The surface our binder covers is the end of a helix and the loop running out of it, where leucine, phenylalanine and proline side chains lie among exposed backbone groups. It belongs to a GIY-YIG nuclease family protein from Chloroflexota. Every structure and binding outcome here is computed, not measured.

Here is the target: MRKGADLAYHWATMCVLTLPIDRRDRELESIPSAPGTYVLILRVEASVRLQIGRLGRFDVPPGGYAYVGSAFGSGGLRGRLRHHLAPVRRPHWHIDWFRTAASVCEVWVAEGAAVEHAWAGHLLEQLGAFAPIPRFGASDCGCATHLIGFPQPIQYAGVIADSMAAHIPGR

And here is the starting design, an 85-residue minibinder: PEYLRIFERKMERVLAELRRLAGQSPAYGRLAEELAPVLARYRRLIRAAAEAGDPELAHRHYSESRIEFDPIIQQAERVAEELRR

Backbone model:
């Protein structure tokens, strides 16, 4: 268990949580209830046309996807991520609609930091990045999108994750 | 305007990194020369869409540019593998 009083000493470290089916509940328990920023790493196995709330219908190619969000409400990171990993019943957020055709396989978290917009922009700046759905998850901000696609294999995901930590305050 | 600013930062970052890596292998310098006109073309397309007030077209140009980048990315990964040997 992390010490809450020393959150400033943890700003340089981002946690990556692999979510295999047999250990998902255990991995969720390791996520703090504290506020912070997160990325869902999702996989789409086959091309699909999806309705995304009121945004419209979009063609989504197979590949890896990163969805950036923040959790500054009462349940914090754990509460929000528990929702995102539960079966979709009644979609609320754009990501709920997207998850009907995509599976979450990893979660990246930065406890205490409000870097959602910086992280979304950084992901979009990567050479192979594309944006399948404009304004996804961005209804309350001026960002282009919070869902970033990567058709290339995920073998460079560690380099991207390390460079994301540079946007956490106190680095 | 948002896609234009993001694309300009992508362009600056990627070209600067390839040029920095050219000290390790001139192949990275040649990749920067190949990539620069592709980036410039898409920057012009995205700017024109932004000036026309057409954010959906700007989004489309941004997303379609990745197709032109794929062979260059693959070659950069190949150079990196050769250097690690």
């Amino acid at each position: 268990m992390r010490k809450g009083a020393d959150l400033a000493y943890h700003w340089a470290t981002m946690c990556v949580l692999t979510l295999p089916i047999d250990r998902r509940d255990r991995e969720l328990e390791s996520i703090p209830s504290a506020p912070g920023t997160y990325v869902l790493i999702l996989r789409v196995e086959a091309s699909v046309r999806l309705q995304i709330g009121r945004l419209g219908r979009f063609d989504v190619p197979p590949g890896g996807y990163a969805y950036v969000g923040s959790a500054f409400g009462s349940g914090g990171l754990r509460g929000r991520l528990r929702h995102h990993l539960a079966p979709v019943r009644r979609p609320h957020w754009h990501i709920d609609w997207f998850r009907t055709a995509a599976s979450v396989c990893e979660v990246w978290v930065a406890e205490g930091a409000a870097v959602e917009h910086a992280w979304a922009g950084h992901l979009l700046e990567q050479l192979g990045a594309f944006a399948p759905i404009p304004r996804f998850g961005a209804s309350d901000c001026g960002c282009a999108t919070h869902l970033i696609g990567f058709p290339q294999p995920i073998q460079y995901a560690g380099v991207i994750a390390d460079s994301m930590a540079a946007h956490i305050p106190g680095r | 305007p948002e896609y234009l600013r993001i694309f300009e930062r992508k362009m600056e970052r990627v070209l600067a990194e390839l040029r920095r890596l050219a000290g390790q292998s001139p192949a990275y310098g040649r990749l920067a020369e190949e990539l620069a006109p592709v980036l410039a073309r898409y920057r012009r397309l995205i700017r024109a869409a932004a000036e026309a007030g057409d954010p959906e077209l700007a989004h489309r140009h941004y997303s379609e540019s990745r197709i032109e980048f794929d062979p260059i990315i693959q070659q950069a990964e190949r150079v990196a593998e050769e250097l690690r040997r």

The binder's first helix lies along target residues L124 to L127 and reaches A144, while its third helix covers F130, A131, P134 and P151. We compare each mutant with the working design, meaning the best one so far.

We begin with K10R+Y62F+I73Q, and predicted binding goes sharply downward. In the starting binder, K10 hydrogen-bonds to the backbone of target Q126, Y62 to that of L124, and I73 rests against L127. The mutant cannot be placed reliably on the target. Losing the tyrosine hydroxyl or a nonpolar contact could matter, but we cannot separate the three substitutions.

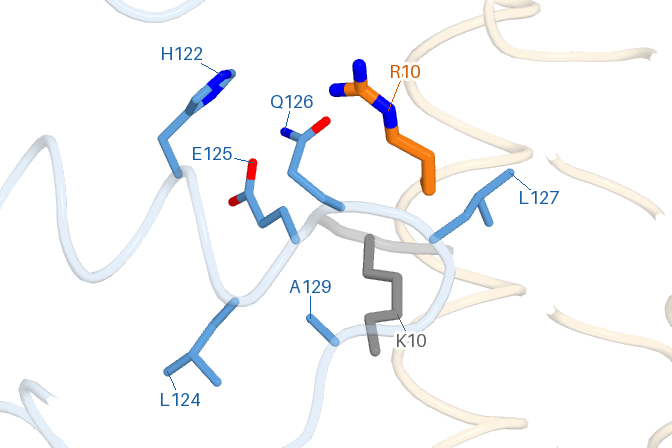
K10R is shown near target E125, Q126 and L127, with the old side chain gray, the new one orange and the target blue. Here and below, any dashes link polar atoms that lie close in one sampled model; the text follows the consensus of the predictions, so the two can differ.

For Y62N, the predicted outcome is a large loss of affinity. Besides its hydrogen bond, this third-helix tyrosine fits against target L124, F130 and A131. With asparagine no convincing complex emerges, perhaps because a small amide cannot cover what a ring does.

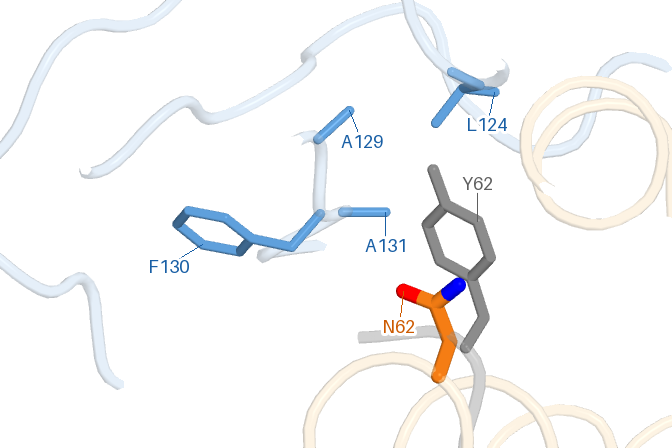
Y62N is laid onto the earlier pose, beside target L124, F130 and A131.

Modeling suggests that with Y62H the binder loses affinity. The drop is milder than with asparagine, so a ring may preserve some packing against target F130 and A131, though the pose is too uncertain to confirm it.

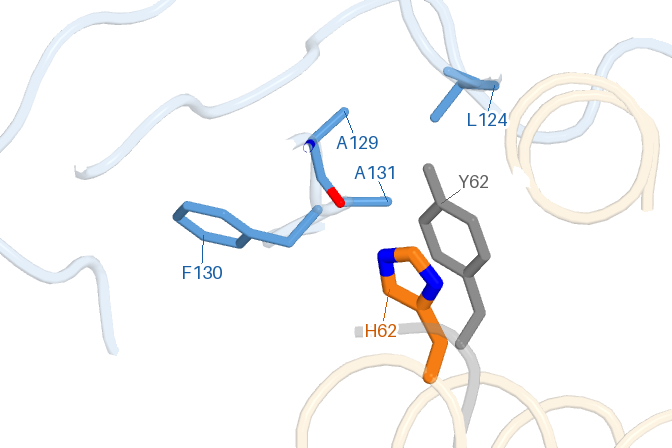
Y62H is overlaid on the earlier pose, near target L124, F130 and A131.

With R66V, predicted binding falls steeply. The binder's arginine lies against target F130 and P151, and the valine mutant finds no dependable pose. Valine branches close to the backbone and may fit poorly at this point in the third helix.

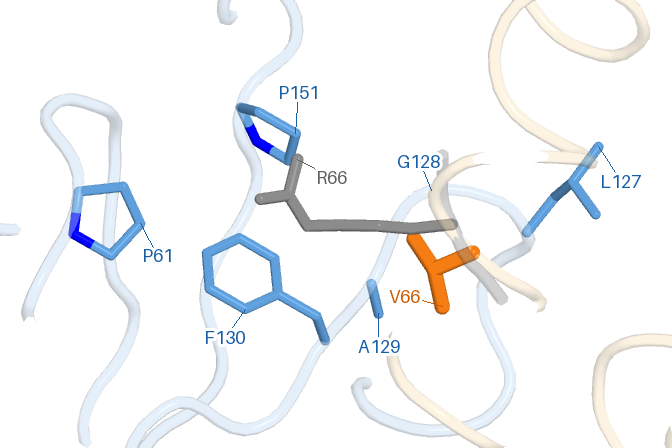
R66V is placed in the earlier pose, by target F130 and P151.

For E2S+H59Y+R66L, the prediction is a loss of affinity. Binder E2 normally touches target C143 and A144, while H59 meets P134 and hydrogen-bonds to the A131 backbone. Tyrosine might crowd that loop, but with an uncertain pose and two other contact residues replaced, the cause stays open.

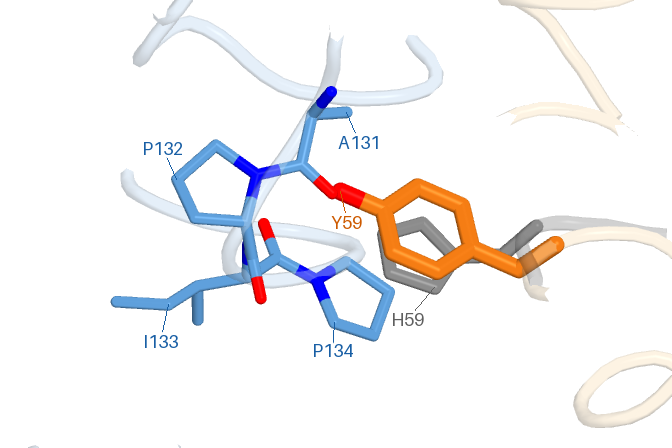
H59Y is laid onto the earlier pose, along target A131 to P134.

Modeling suggests that E2D+Y3W+R13Y costs a great deal of affinity. All three sit on the first helix, where E2 and Y3 meet target A144 and R13 hydrogen-bonds to Q126 and the E125 backbone. No clear pose remains. Tyrosine may be a poor stand-in for arginine's hydrogen-bond donors, or tryptophan may be too bulky.

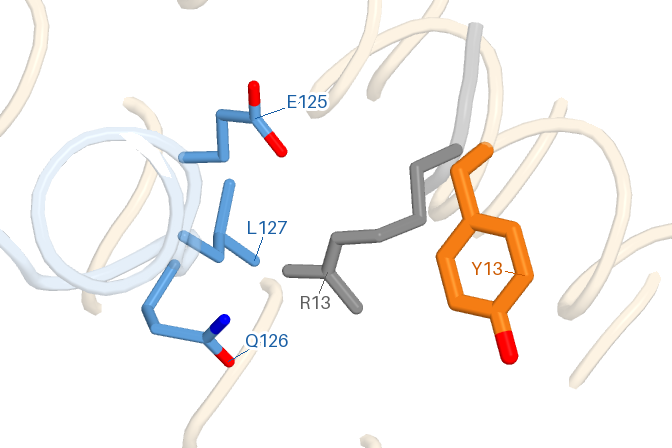
R13Y is overlaid on the earlier pose, near target E125, Q126 and L127.

With H59I+Y62I+S63T+F69L, predicted binding drops a long way. Binder H59, Y62 and S63 all hydrogen-bond to the target backbone, and F69 covers target L127. We get no trustworthy new contacts, but isoleucine side chains cannot make hydrogen bonds, which may be part of the cost.

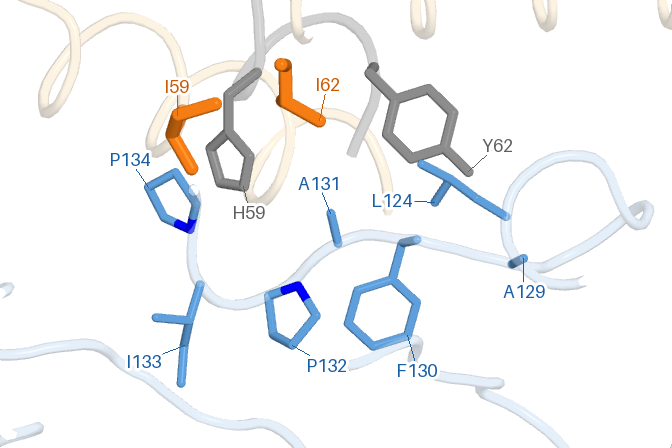
H59I+Y62I is shown with target L124 and A129 to P134.

For S63I, the predicted outcome is a large gain of affinity. This third-helix position trades a hydrogen bond to the backbone of target A131 for packing against F130. Covering an aromatic ring with hydrocarbon is plausibly worth more than a bond that water can also supply. Elsewhere, binder Y3 moves from target A144 to A131 and P134, binder K10 leaves L127 and gains a bond to the L124 backbone, and binder R9 stops packing against E125. This mutant becomes the working design.

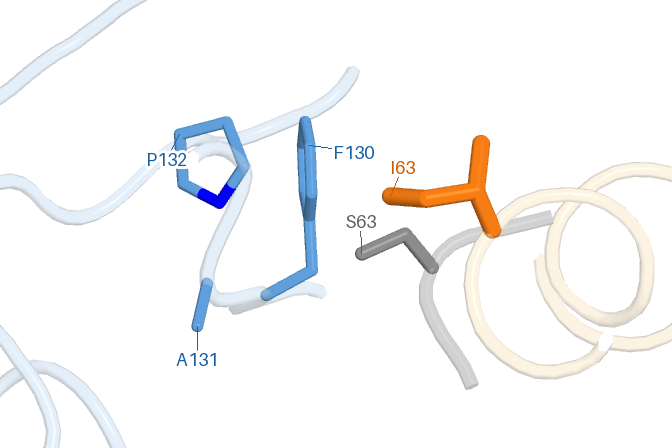
S63I is shown by target F130, A131 and P132, with the old binder laid onto the new pose.

Modeling suggests that with I6Q+R9E+K10F+E77P the binder loses much of its affinity. Binder I6 touches target L124, R9 forms a salt bridge with E125, K10 bonds to the backbone of L124, Q126 and A129, and E77 grazes L127. The mutant has no reliable pose, and every substitution is suspect: glutamine is polar, glutamate faces a like charge, phenylalanine lacks lysine's donor group, and proline disrupts helices.

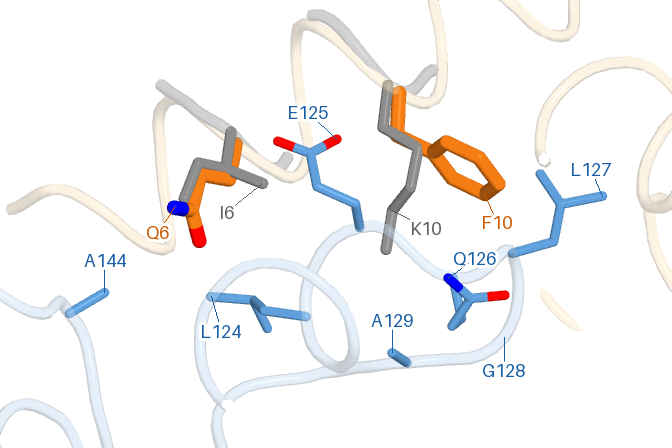
I6Q+K10F is placed in the earlier pose, along target L124 to A129.

With I6N+Y62L+R66W, predicted binding heads sharply down. In the working design, I6 meets target L124, Y62 and R66 both lean on F130, and Y62 now bonds to the A131 backbone. Leucine cannot keep that bond, asparagine is less suited to nonpolar packing, and tryptophan adds bulk. Without a credible pose, we cannot say which matters.

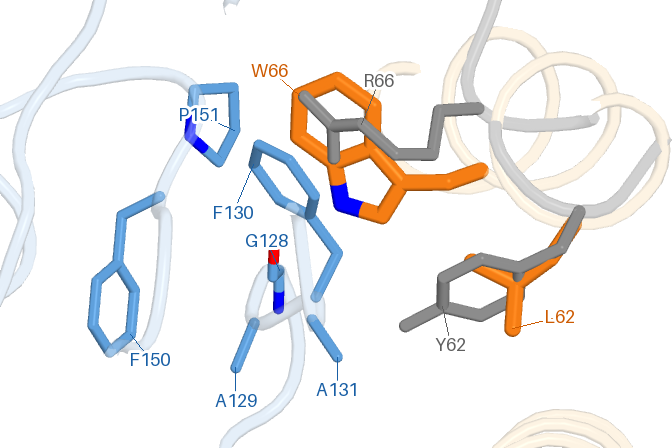
Y62L+R66W is overlaid on the earlier pose, near target F130, A131 and P151.

For E2R+V14S+Y62H+R66A, the prediction is a gain of affinity. Binder R2 hydrogen-bonds to the backbone of target G142, which glutamate only brushes, while S14, like the valine, just grazes L127. Binder H62 keeps tyrosine's packing and its bond to A131, and A66 still reaches F130. The binder's H59, I63 and Q74 pick up target P132, P61 and Q152 respectively, although R9 loses its salt bridge.

Notice that Y62H alone is unfavorable in the starting design. Either its setting now suits it or its companions outweigh its cost. We carry all four forward.

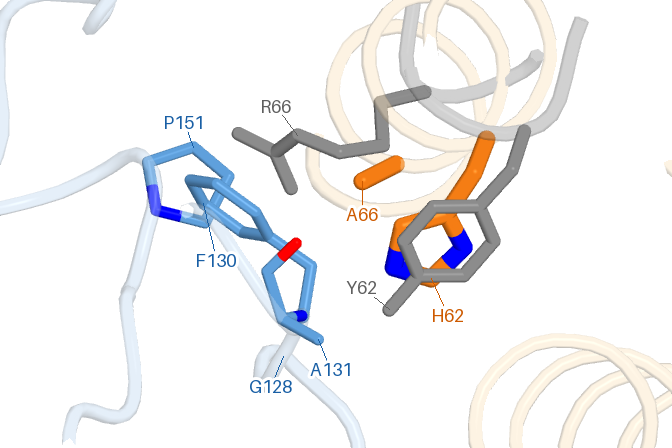
Y62H+R66A is shown with target F130, A131 and P151.

Modeling suggests that R2N+I6M+A66W greatly weakens binding. These binder positions contact target G142, L124 and F130 respectively, and the mutant has no well-defined placement. Both mutants with tryptophan at binder position 66 fare badly, hinting at limited room, though neither isolates it.

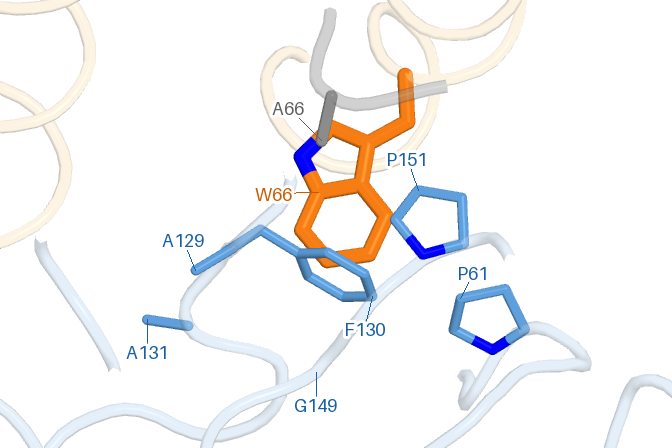
A66W is laid onto the earlier pose, among target P61, F130 and P151.

With R2K+Y3I+I6V, predicted binding declines steeply. Binder K2 only skims target G142, without arginine's hydrogen bond, and V6 scarcely reaches L124. Binder I3 keeps A131 and P134 and adds A144. Each new side chain is shorter, so lost reach may explain why such modest chemical changes cost so much.

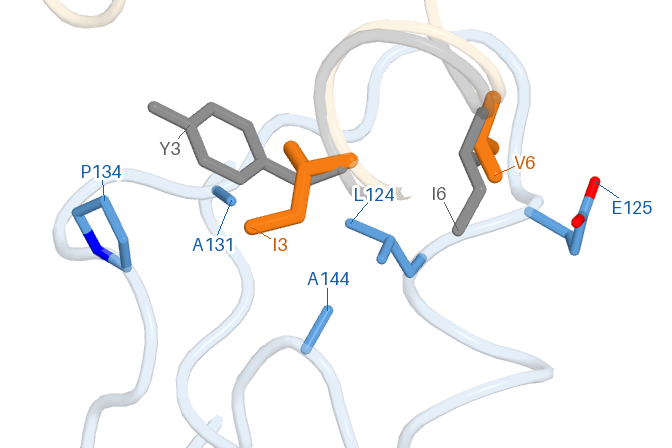
Y3I+I6V is shown near target L124, A131, P134 and A144.

For R2I, the predicted outcome is a large loss of affinity. The bond to target G142 disappears, and isoleucine finds no lasting partner. The pose shifts too, removing the packing of binder I6, H62 and Q74 against target L124, A131 and Q152. That suggests arginine helps hold this design in register.

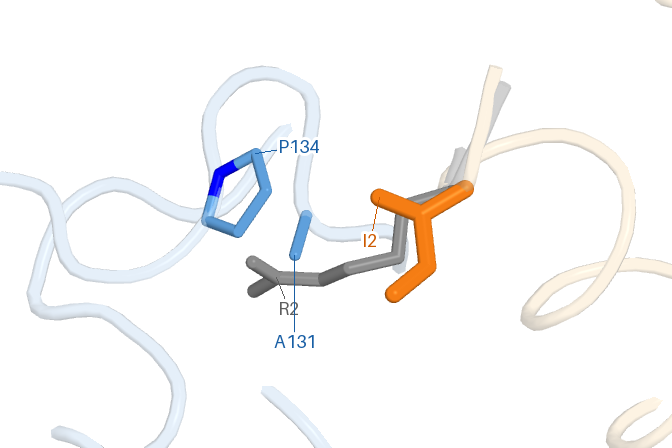
R2I is shown with target A131 and P134, the old binder laid onto the new pose.

Modeling suggests that with Y3L the binder gives up a great deal of affinity. Leucine touches target A131 and P134, as tyrosine does, and adds A144, so the contacts alone do not explain this. Aromatic rings often stack well against proline, which could be what leucine lacks.

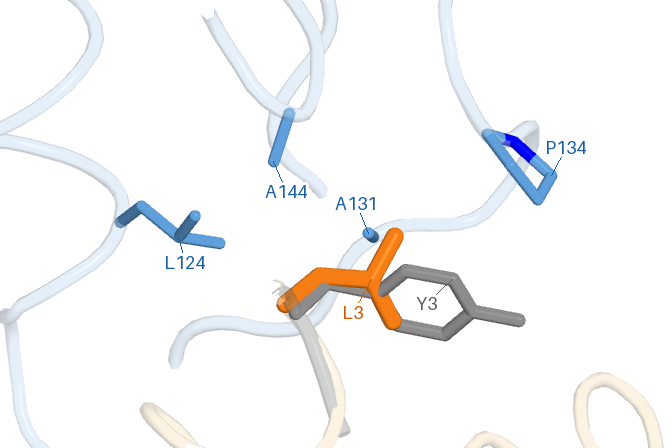
Y3L is shown among target A131, P134 and A144.

With K10L+R13F+D70R, predicted binding moves far downward. Binder K10 supplies hydrogen bonds to the target backbone, R13 now forms a salt bridge with target E125, and D70 sits against P151. The new pose is unresolved, but leucine and phenylalanine cannot replace those polar interactions, and the charge reversal may add to the cost.

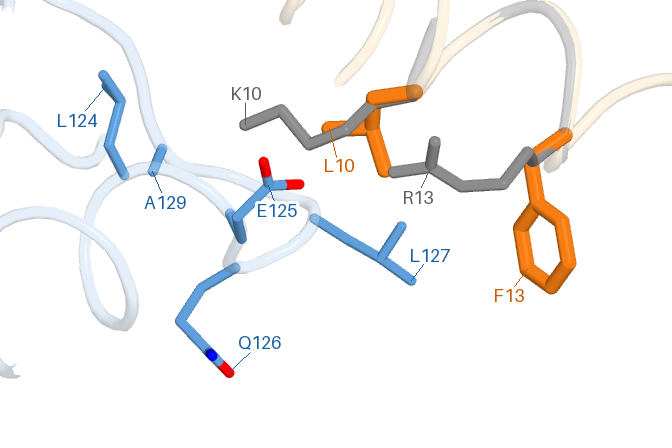
K10L+R13F is placed in the earlier pose, near target L124, E125, Q126 and A129.

For F7Q+L35G+L45N, the predicted outcome is higher affinity. Binder position 7 only brushes target A129 before and after, and positions 35 and 45, on the second helix, make no stable target contact. Elsewhere, binder I6 gains packing against target E125, and binder I67 against P61. The effect is presumably indirect, and no single substitution can take the credit. We keep all three.

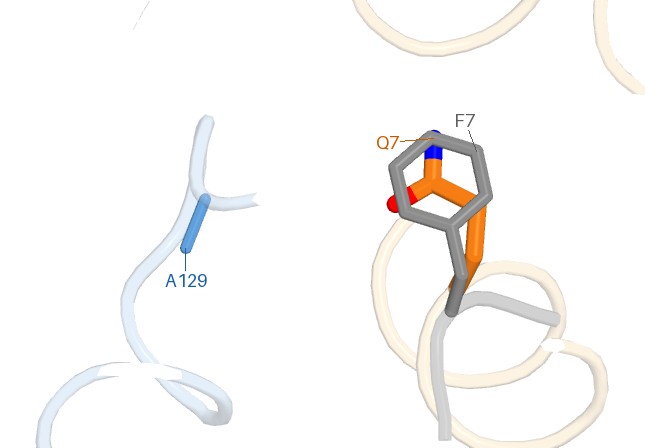
F7Q is shown beside target A129.

That gives us the best design overall, E2R+F7Q+V14S+L35G+L45N+Y62H+S63I+R66A, with a confidently modeled interface and far better predicted binding than the start.

Here is its sequence: PRYLRIQERKMERSLAELRRLAGQSPAYGRLAEEGAPVLARYRRNIRAAAEAGDPELAHRHHIESAIEFDPIIQQAERVAEELRR

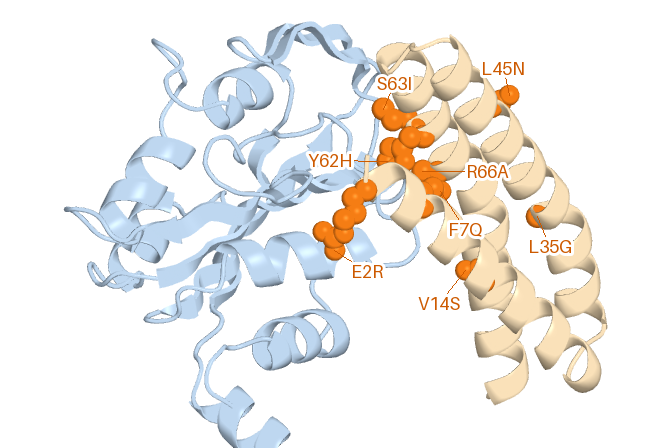
The final complex has the target in pale blue and the binder in pale orange, with side chains that differ from the start as orange spheres.

So what does this target want? The predictions favor nonpolar cover for its F130 and P61, supplied by binder I63 with A66 and I67 alongside, and isoleucine at 63 is the one gain we can assign to a single substitution. They also favor side chains that hydrogen-bond to exposed target backbone: binder K10 at L124, Q126 and A129, H59 at P132, and a polar ring at 62 for A131. On the first helix they prefer tyrosine at 3 against target P134, isoleucine at 6 against L124, and arginine at 2, although its bond to G142 is not among the final model's main contacts. Binder D70, I73 and Q74 complete the interface at target P151, L127 and Q152.

The predictions argue against isoleucine at binder position 2, leucine at 3, asparagine at 62 and valine at 66. Less directly, they discourage tryptophan at 66 and replacing I6 or K10. And they depend on context, so a substitution that fares poorly in one design may still belong in a better one.